The target is an acylphosphatase from Planctomycetota: MAKSPKNELRELHYKGHVQGVFFRATARNIASGLAVTGYVMNLPDGRVKLVAEGAPAELDLLERSIAQEKADSIQDVQRDTRPATGHYDTFEIRY

The starting design is an 85-residue minibinder: DEERRRYRRRKRRLLRLFRRMTEESLEELMERALPDQVEAARRFRRAVGDRGEFLESLADDIAESYPEERVEAIVEAARRLIRRQ

In silico complex, binder last:
């Protein structure tokens, strides 16, 4: 099976010293090794927003890997989870 | 819309300079002009492998995240290092 039958969409908001530290590029690189789609972007208020779709296990790996790589930058993470939409074909940086 | 155009101009300018730099000059640029971010950049360089992808990400991160005066300082530092090559 290529993907879990219960794909999810997760919207994550990262707070901390998360801009100017390769956060978005790191997230895209990690995502490129996983079966996830979506995007990551800087927000004007200093947070980083990440939207990802995929199987729960793939999304868990994405979140854990980002948290590990950016442990010193992240102070707080807000997560919202919903059913996958199927709207994303790749994982990209948005501006 | 004007903000996006300024970003794209800054990114192109940085990327053009970075492509002219040796690995030694680029490392020195990061140490001198990006001291708080140099370790993050080194980690990403190792992870990505491809030089072109790394340079694009570096230019992108600087252009998006830093104020204009800091971007100008980075450009000037890069130009100096290129002249020494």
């Amino acid at each position: 099976m290529a993907k879990s039958p219960k794909n999810e969409l997760r919207e994550l908001h990262y707070k901390g010293h998360v801009q100017g530290v390769f956060f978005r590029a790191t997230a895209r690189n990690i995502a490129s090794g996983l079966a996830v789609t979506g995007y990551v972007m800087n927000l004007p208020d200093g947070r980083v927003k990440l939207v990802a779709e995929g199987a729960p296990a793939e999304l868990d790996l994405l979140e854990r890997s980002i948290a590990q790589e950016k442990a010193d930058s992240i102070q707080d993470v807000q997560r919202d989870t919903r059913p996958a939409t199927g709207h994303y074909d790749t994982f990209e940086i948005r501006y | 819309d004007e903000e996006r155009r300024r970003y794209r101009r800054r990114k192109r300018r940085l990327l053009r300079l970075f492509r002219r730099m040796t690995e030694e000059s680029l490392e020195e640029l990061m140490e001198r002009a990006l001291p708080d971010q140099v370790e993050a950049a080194r980690r990403f360089r190792r992870a990505v492998g491809d030089r072109g992808e790394f340079l694009e990400s570096l230019a992108d991160d600087i252009a998006e995240s830093y104020p204009e005066e800091r971007v100008e300082a980075i450009v000037e530092a890069a130009r100096r290092l290129i002249r020494r090559q």

The site takes in a target loop carrying Gly20, Val21 and Phe22, the helix running on through Arg24 to Asn29, and nearby Asn42, Glu69 and Tyr95. The binder faces it mainly with its third and fourth helices. Each step changes one binder residue in the incumbent, the best design so far. Every verdict on binding comes from computed structures, and nothing here is measured.

## Step 1: position 47

Binder Ala47, in the third helix, only grazes the target's Asn29. How does changing alanine 47 to methionine stack up against the starting design in predicted binding?

Far ahead of it, and the variant becomes the incumbent. Met47 lies against the target's Thr26, Asn29 and Glu69. Binder Phe54 and Ser57 also meet the target's Phe22, while binder Asp61 loses its packing there. The long, flexible side chain probably fills space that alanine leaves empty.

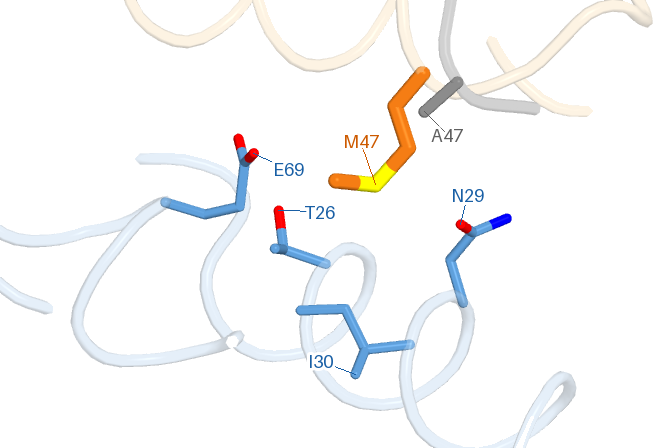
Alanine 47 to methionine near the target's Thr26, Asn29, Ile30 and Glu69, with the old side chain gray, the new one orange and target residues blue. The close-ups each come from a single predicted structure, whose polar contacts are dashed; the text goes by what most predictions agree on, which may be fewer bonds.

## Step 2: position 47

Binder Met47 rests against the target's Thr26, Asn29 and Glu69. Does changing methionine 47 to asparagine impair predicted binding?

Yes, severely, so methionine stays. Asn47 hydrogen-bonds to Glu69 but gives up methionine's packing. A short polar group seems a poor substitute for a long nonpolar one here.

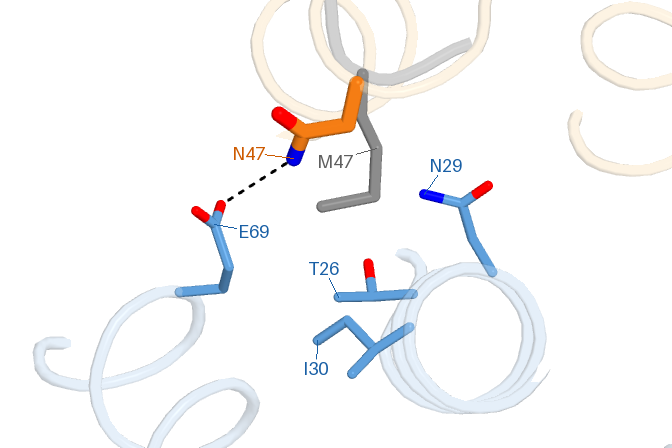
Methionine 47 to asparagine, with the target's Thr26, Asn29, Ile30 and Glu69.

## Step 3: position 64

Binder Glu64, in the fourth helix, forms a salt bridge with the target's Arg24 and leans on its Tyr95. Is changing glutamate 64 to aspartate bad news for predicted binding?

Neither good nor bad, and the incumbent stands. Asp64 keeps both partners and adds a hydrogen bond to the target's Asn42. The shorter acid apparently does much the same job.

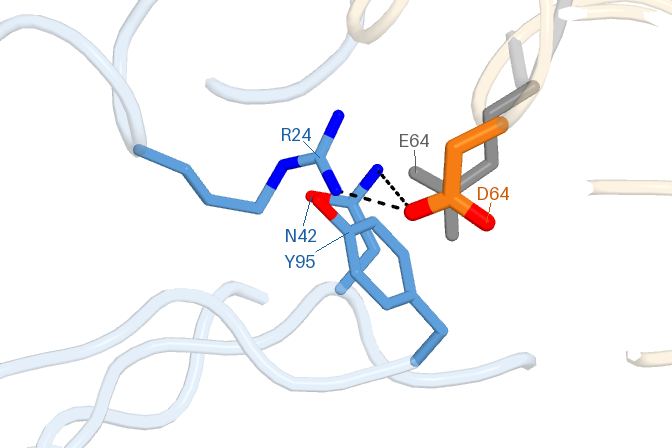
Glutamate 64 to aspartate, with the target's Arg24, Asn42 and Tyr95.

## Step 4: position 45

Binder Arg45, in the third helix, has no consistent contact with the target. What would you expect changing arginine 45 to phenylalanine to do to binding strength, if anything?

Probably nothing, by the prediction, so arginine stays. Phe45 does not engage the target either, which likely explains the tie. Elsewhere, binder Gln37 gains contact with the target's Gly20, and binder Glu64 with its Asn42, to no evident benefit.

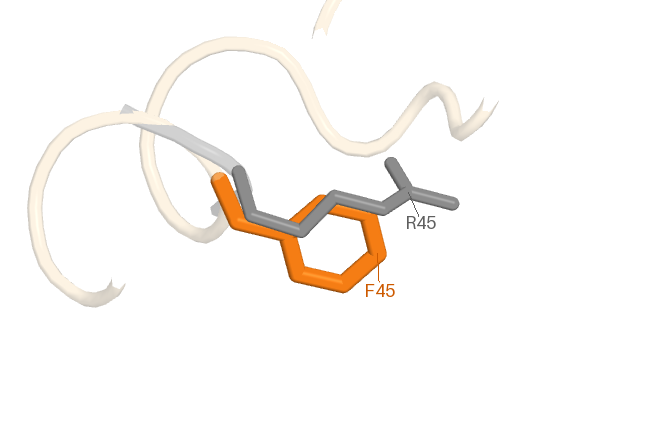
Arginine 45 to phenylalanine, with no target residue near enough to draw.

## Step 5: position 41

Binder Ala41, in the third helix, sits against the target's Phe22. Is predicted binding preserved, improved or reduced after changing alanine 41 to isoleucine?

Reduced, and alanine stays. Ile41 still meets Phe22, but binder Phe54 loses its contact with that ring as Asp61 gains one. The branched side chain may crowd the residues around Phe22.

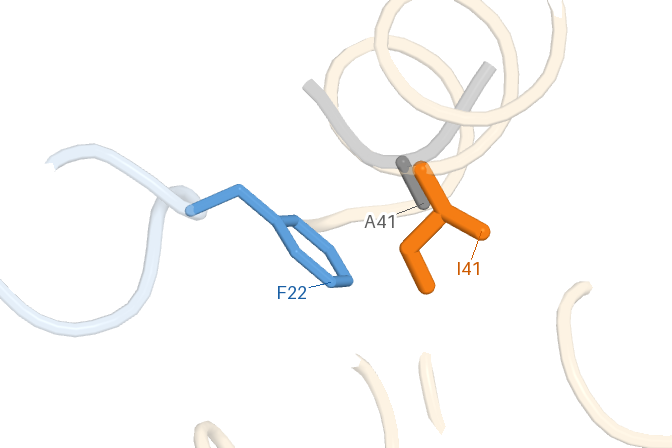
Alanine 41 to isoleucine, with the target's Phe22.

## Step 6: position 37

Binder Gln37, in a loop, just brushes the target's Gly20. Would changing glutamine 37 to methionine make a stronger or a weaker candidate for binding?

Stronger, the prediction suggests, and this is the new incumbent. Met37 settles against the target's Gly20 and Phe22. Trading a polar amide for a nonpolar tip of similar reach likely helps cover the aromatic ring.

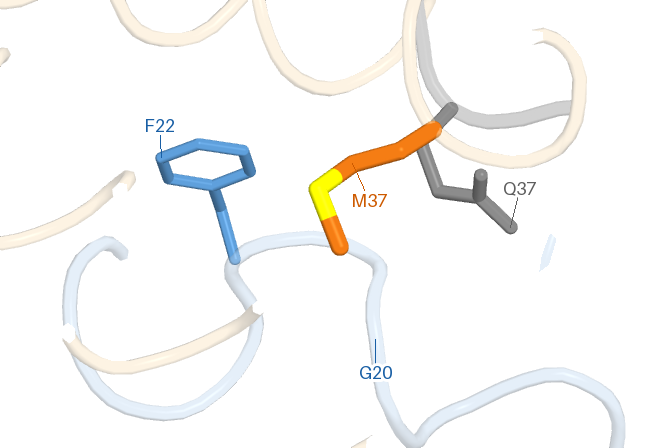
Glutamine 37 to methionine, with the target's Gly20 and Phe22.

## Step 7: position 41

Binder Ala41 has its methyl group beside the target's Phe22. How does changing alanine 41 to phenylalanine compare with the incumbent in predicted binding?

It falls behind and is dropped. Phe41 hardly reaches Phe22, and binder Phe54 loses that contact. Aromatic rings often pair well, but there seems to be no room for one here.

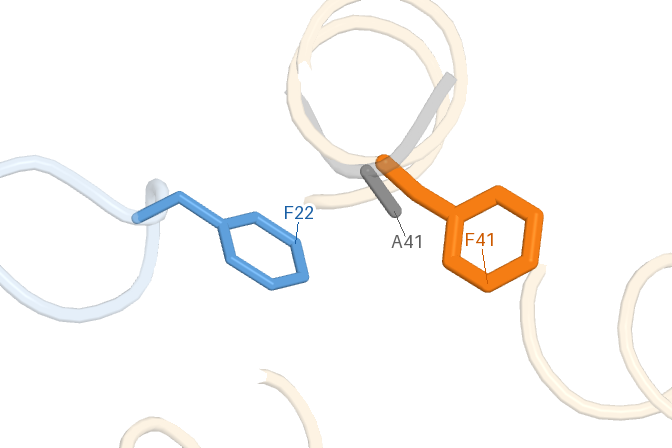
Alanine 41 to phenylalanine, with the target's Phe22.

## Step 8: position 54

Binder Phe54, in the fourth helix, lies against the target's Phe22. Does changing phenylalanine 54 to isoleucine hurt predicted binding?

Yes, it does, so phenylalanine remains. Ile54 makes only glancing contact with Phe22. Being hydrophobic is apparently not enough, and the position probably needs the ring's reach and breadth.

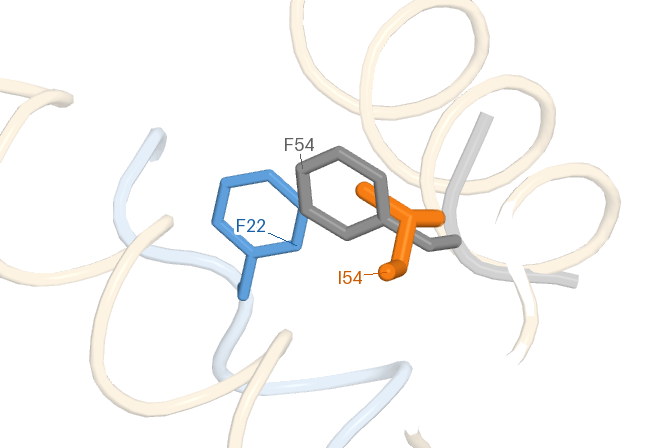
Phenylalanine 54 to isoleucine, with the target's Phe22.

## Step 9: position 41

Binder Ala41 again starts in contact with the target's Phe22. Is changing alanine 41 to leucine bad news for predicted binding?

Yes, very bad news, and the incumbent holds. Leu41 still touches Phe22, but binder Arg43 loses its hydrogen bond to the backbone of the target's Glu69. Leucine suits helices, so its bulk is the likelier problem, though the contacts do not fully explain so large a drop.

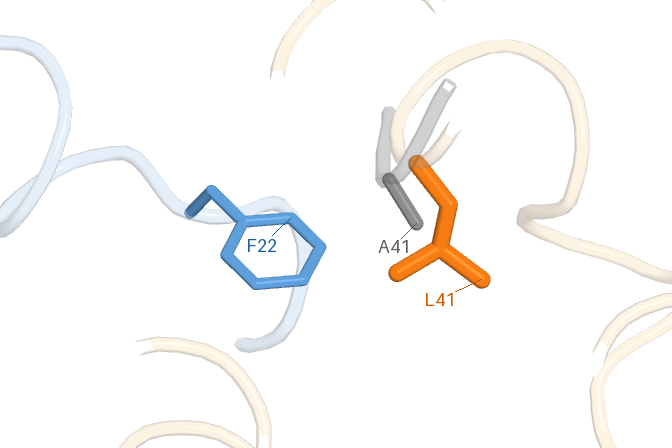
Alanine 41 to leucine, with the target's Phe22.

## Step 10: position 41

Binder Ala41 meets the target's Phe22 from within a helix. What should changing alanine 41 to proline do to predicted binding strength?

It weakens it greatly, so alanine is kept. The variant cannot be placed reliably on the target, leaving no contacts to interpret. Proline lacks the backbone hydrogen used in helical bonding and may distort this part of the binder.

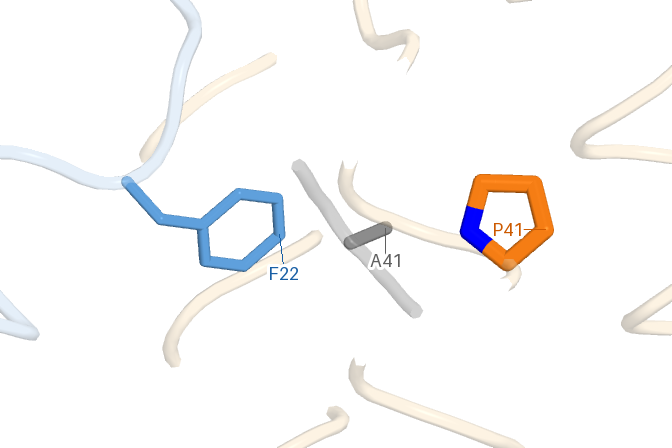
Alanine 41 to proline, with the variant laid onto the earlier design's pose beside the target's Phe22.

## Step 11: position 47

Binder Met47 spans the target's Thr26, Asn29 and Glu69. After changing methionine 47 to lysine, is predicted binding preserved, improved or reduced?

Reduced, and methionine remains. Lys47 touches Asn29 and forms a salt bridge with Glu69, but Thr26 is left behind and binder Arg43 loses its own salt bridge to Glu69. Lysine seems to replace an existing charge pair while sacrificing packing. Its length may explain why it fares less badly than asparagine.

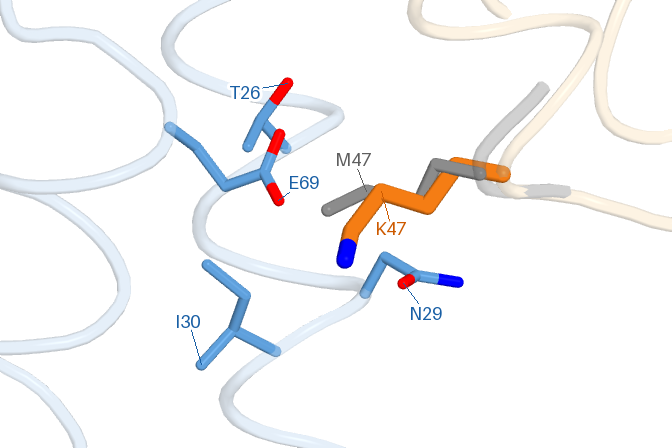
Methionine 47 to lysine, with the target's Thr26, Asn29, Ile30 and Glu69.

## Step 12: position 61

Binder Asp61, in the fourth helix, touches the target's Gly20, hydrogen-bonds to the backbone of Val21 and Phe22, and forms a salt bridge with Arg24. Would changing aspartate 61 to tryptophan give a stronger or a weaker candidate?

Much weaker, as modelled, and it is set aside. Trp61 keeps only the Gly20 contact, and binder Asp60 also loses its salt bridge to Arg24. Gains elsewhere, including a hydrogen bond from binder Glu53 to the target's Asn29, do not compensate. A small carboxylate probably suits the loop's backbone amides and the neighboring positive charge as a bulky ring cannot.

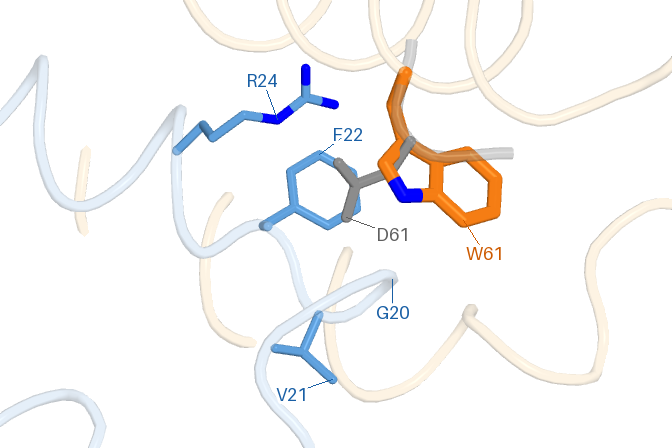
Aspartate 61 to tryptophan, with the target's Gly20, Val21, Phe22 and Arg24.

## Step 13: position 7

Binder Tyr7, in the first helix, rests against the target's Tyr95. Where does changing tyrosine 7 to lysine leave predicted binding relative to the incumbent?

Ahead of it, so this variant takes over. Lys7 has no lasting contact with the target, but binder Glu56 gains a salt bridge to the target's Arg28, and binder Glu64 lies against Tyr95. The benefit looks indirect, perhaps because removing the ring lets the fourth helix sit better.

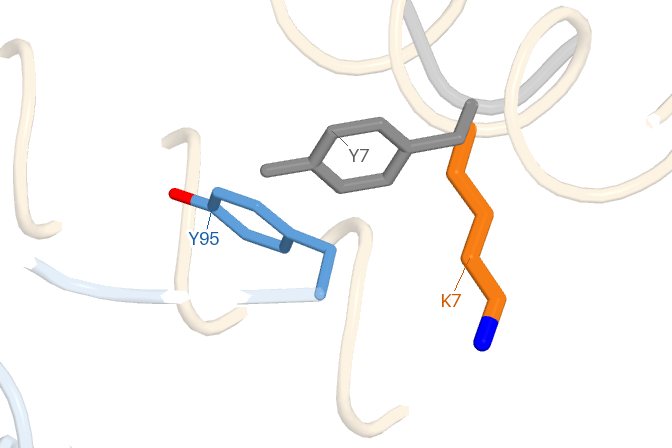
Tyrosine 7 to lysine, with the target's Tyr95.

## Step 14: position 64

Binder Glu64 now leans on the target's Arg24 and Tyr95. Is predicted binding impaired by changing glutamate 64 to glutamine?

No, it is left about intact, and glutamate stays. Gln64 keeps the Tyr95 contact but leaves Arg24. The charge appears dispensable, perhaps because binder Asp60 and Asp61 already pair with that arginine.

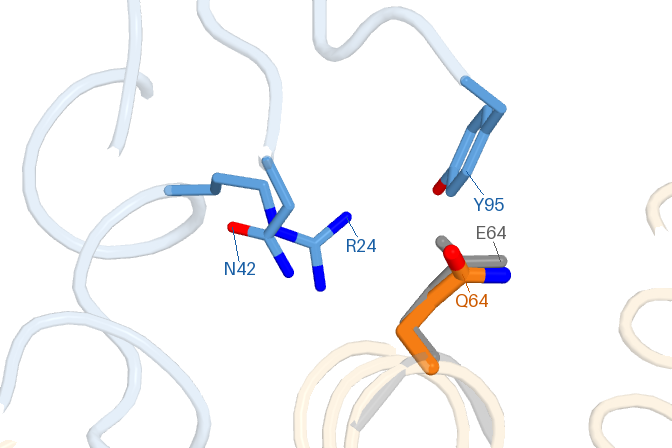
Glutamate 64 to glutamine, with the target's Arg24, Asn42 and Tyr95.

## Step 15: position 58

Binder Leu58, in the fourth helix, borders the target's Phe22. Is changing leucine 58 to tyrosine bad news for predicted binding?

It is neither good nor bad, so leucine is retained. Tyr58 meets Phe22 as well, with no new partner. This position seems able to hold a larger side chain without profiting from it.

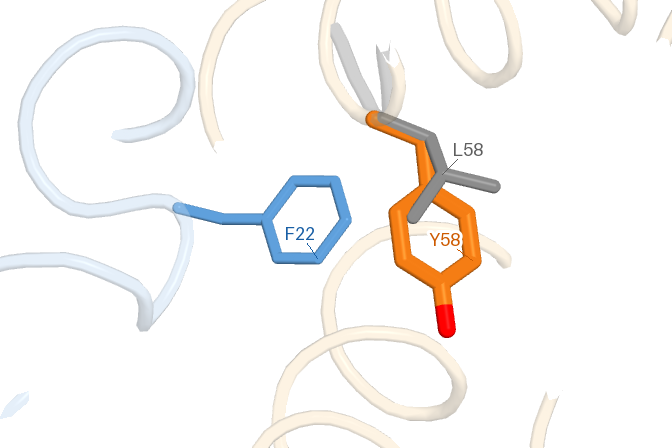
Leucine 58 to tyrosine, with the target's Phe22.

## Step 16: position 44

Binder Phe44, in the third helix, nestles against the target's Phe22, Ala25 and Thr26. What would you expect changing phenylalanine 44 to isoleucine to do to binding?

Probably weaken it, the prediction says, and phenylalanine stays. Ile44 touches the same residues, but binder Phe54 loses Phe22 while Asp61 moves against it. The smaller, branched side chain may fill the space less well and unsettle its neighbors.

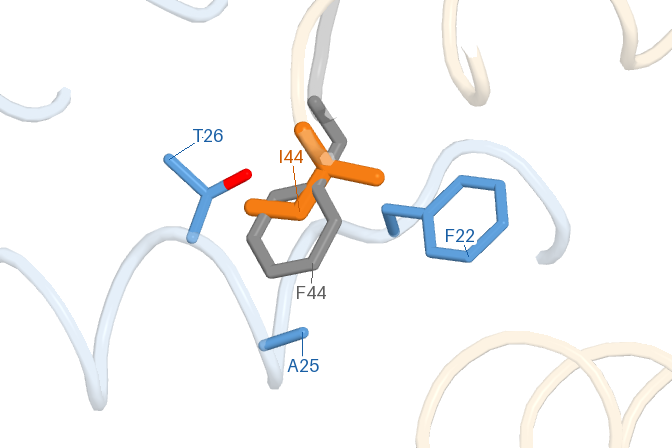
Phenylalanine 44 to isoleucine, with the target's Phe22, Ala25 and Thr26.

## What this target wants

The best design comes from step 13 and carries alanine 47 to methionine, glutamine 37 to methionine and tyrosine 7 to lysine. Its interface is confidently modelled, and its predicted binding is far better than the starting design's.

Its sequence is: DEERRRKRRRKRRLLRLFRRMTEESLEELMERALPDMVEAARRFRRMVGDRGEFLESLADDIAESYPEERVEAIVEAARRLIRRQ

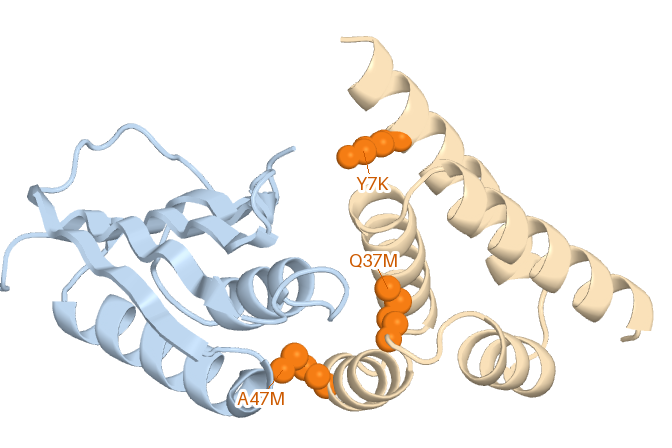
The final complex, with the target pale blue, the binder pale orange and side chains that differ from the start as orange spheres.

The predictions favor a close-fitting, largely nonpolar enclosure around the target's Phe22. On the binder, that means methionine at 37, a small alanine at 41, phenylalanines at 44 and 54, and leucine or tyrosine at 58. They also favor methionine at 47, whose long nonpolar side chain reaches the target's Thr26, Asn29 and Glu69.

The favored polar anchor is binder Asp61, which engages the target's loop backbone and Arg24. Binder Asp60, Glu56 and Arg43 add modelled salt bridges to the target's Arg24, Arg28 and Glu69, respectively, though none is changed directly. Binder position 64 accepts glutamate, aspartate or glutamine, position 45 seems indifferent, and position 7 does better with lysine than with tyrosine.

The predictions argue against bulk or proline at binder position 41, isoleucine in place of the rings at 44 and 54, tryptophan at 61, and trading the packing at 47 for a hydrogen bond or salt bridge.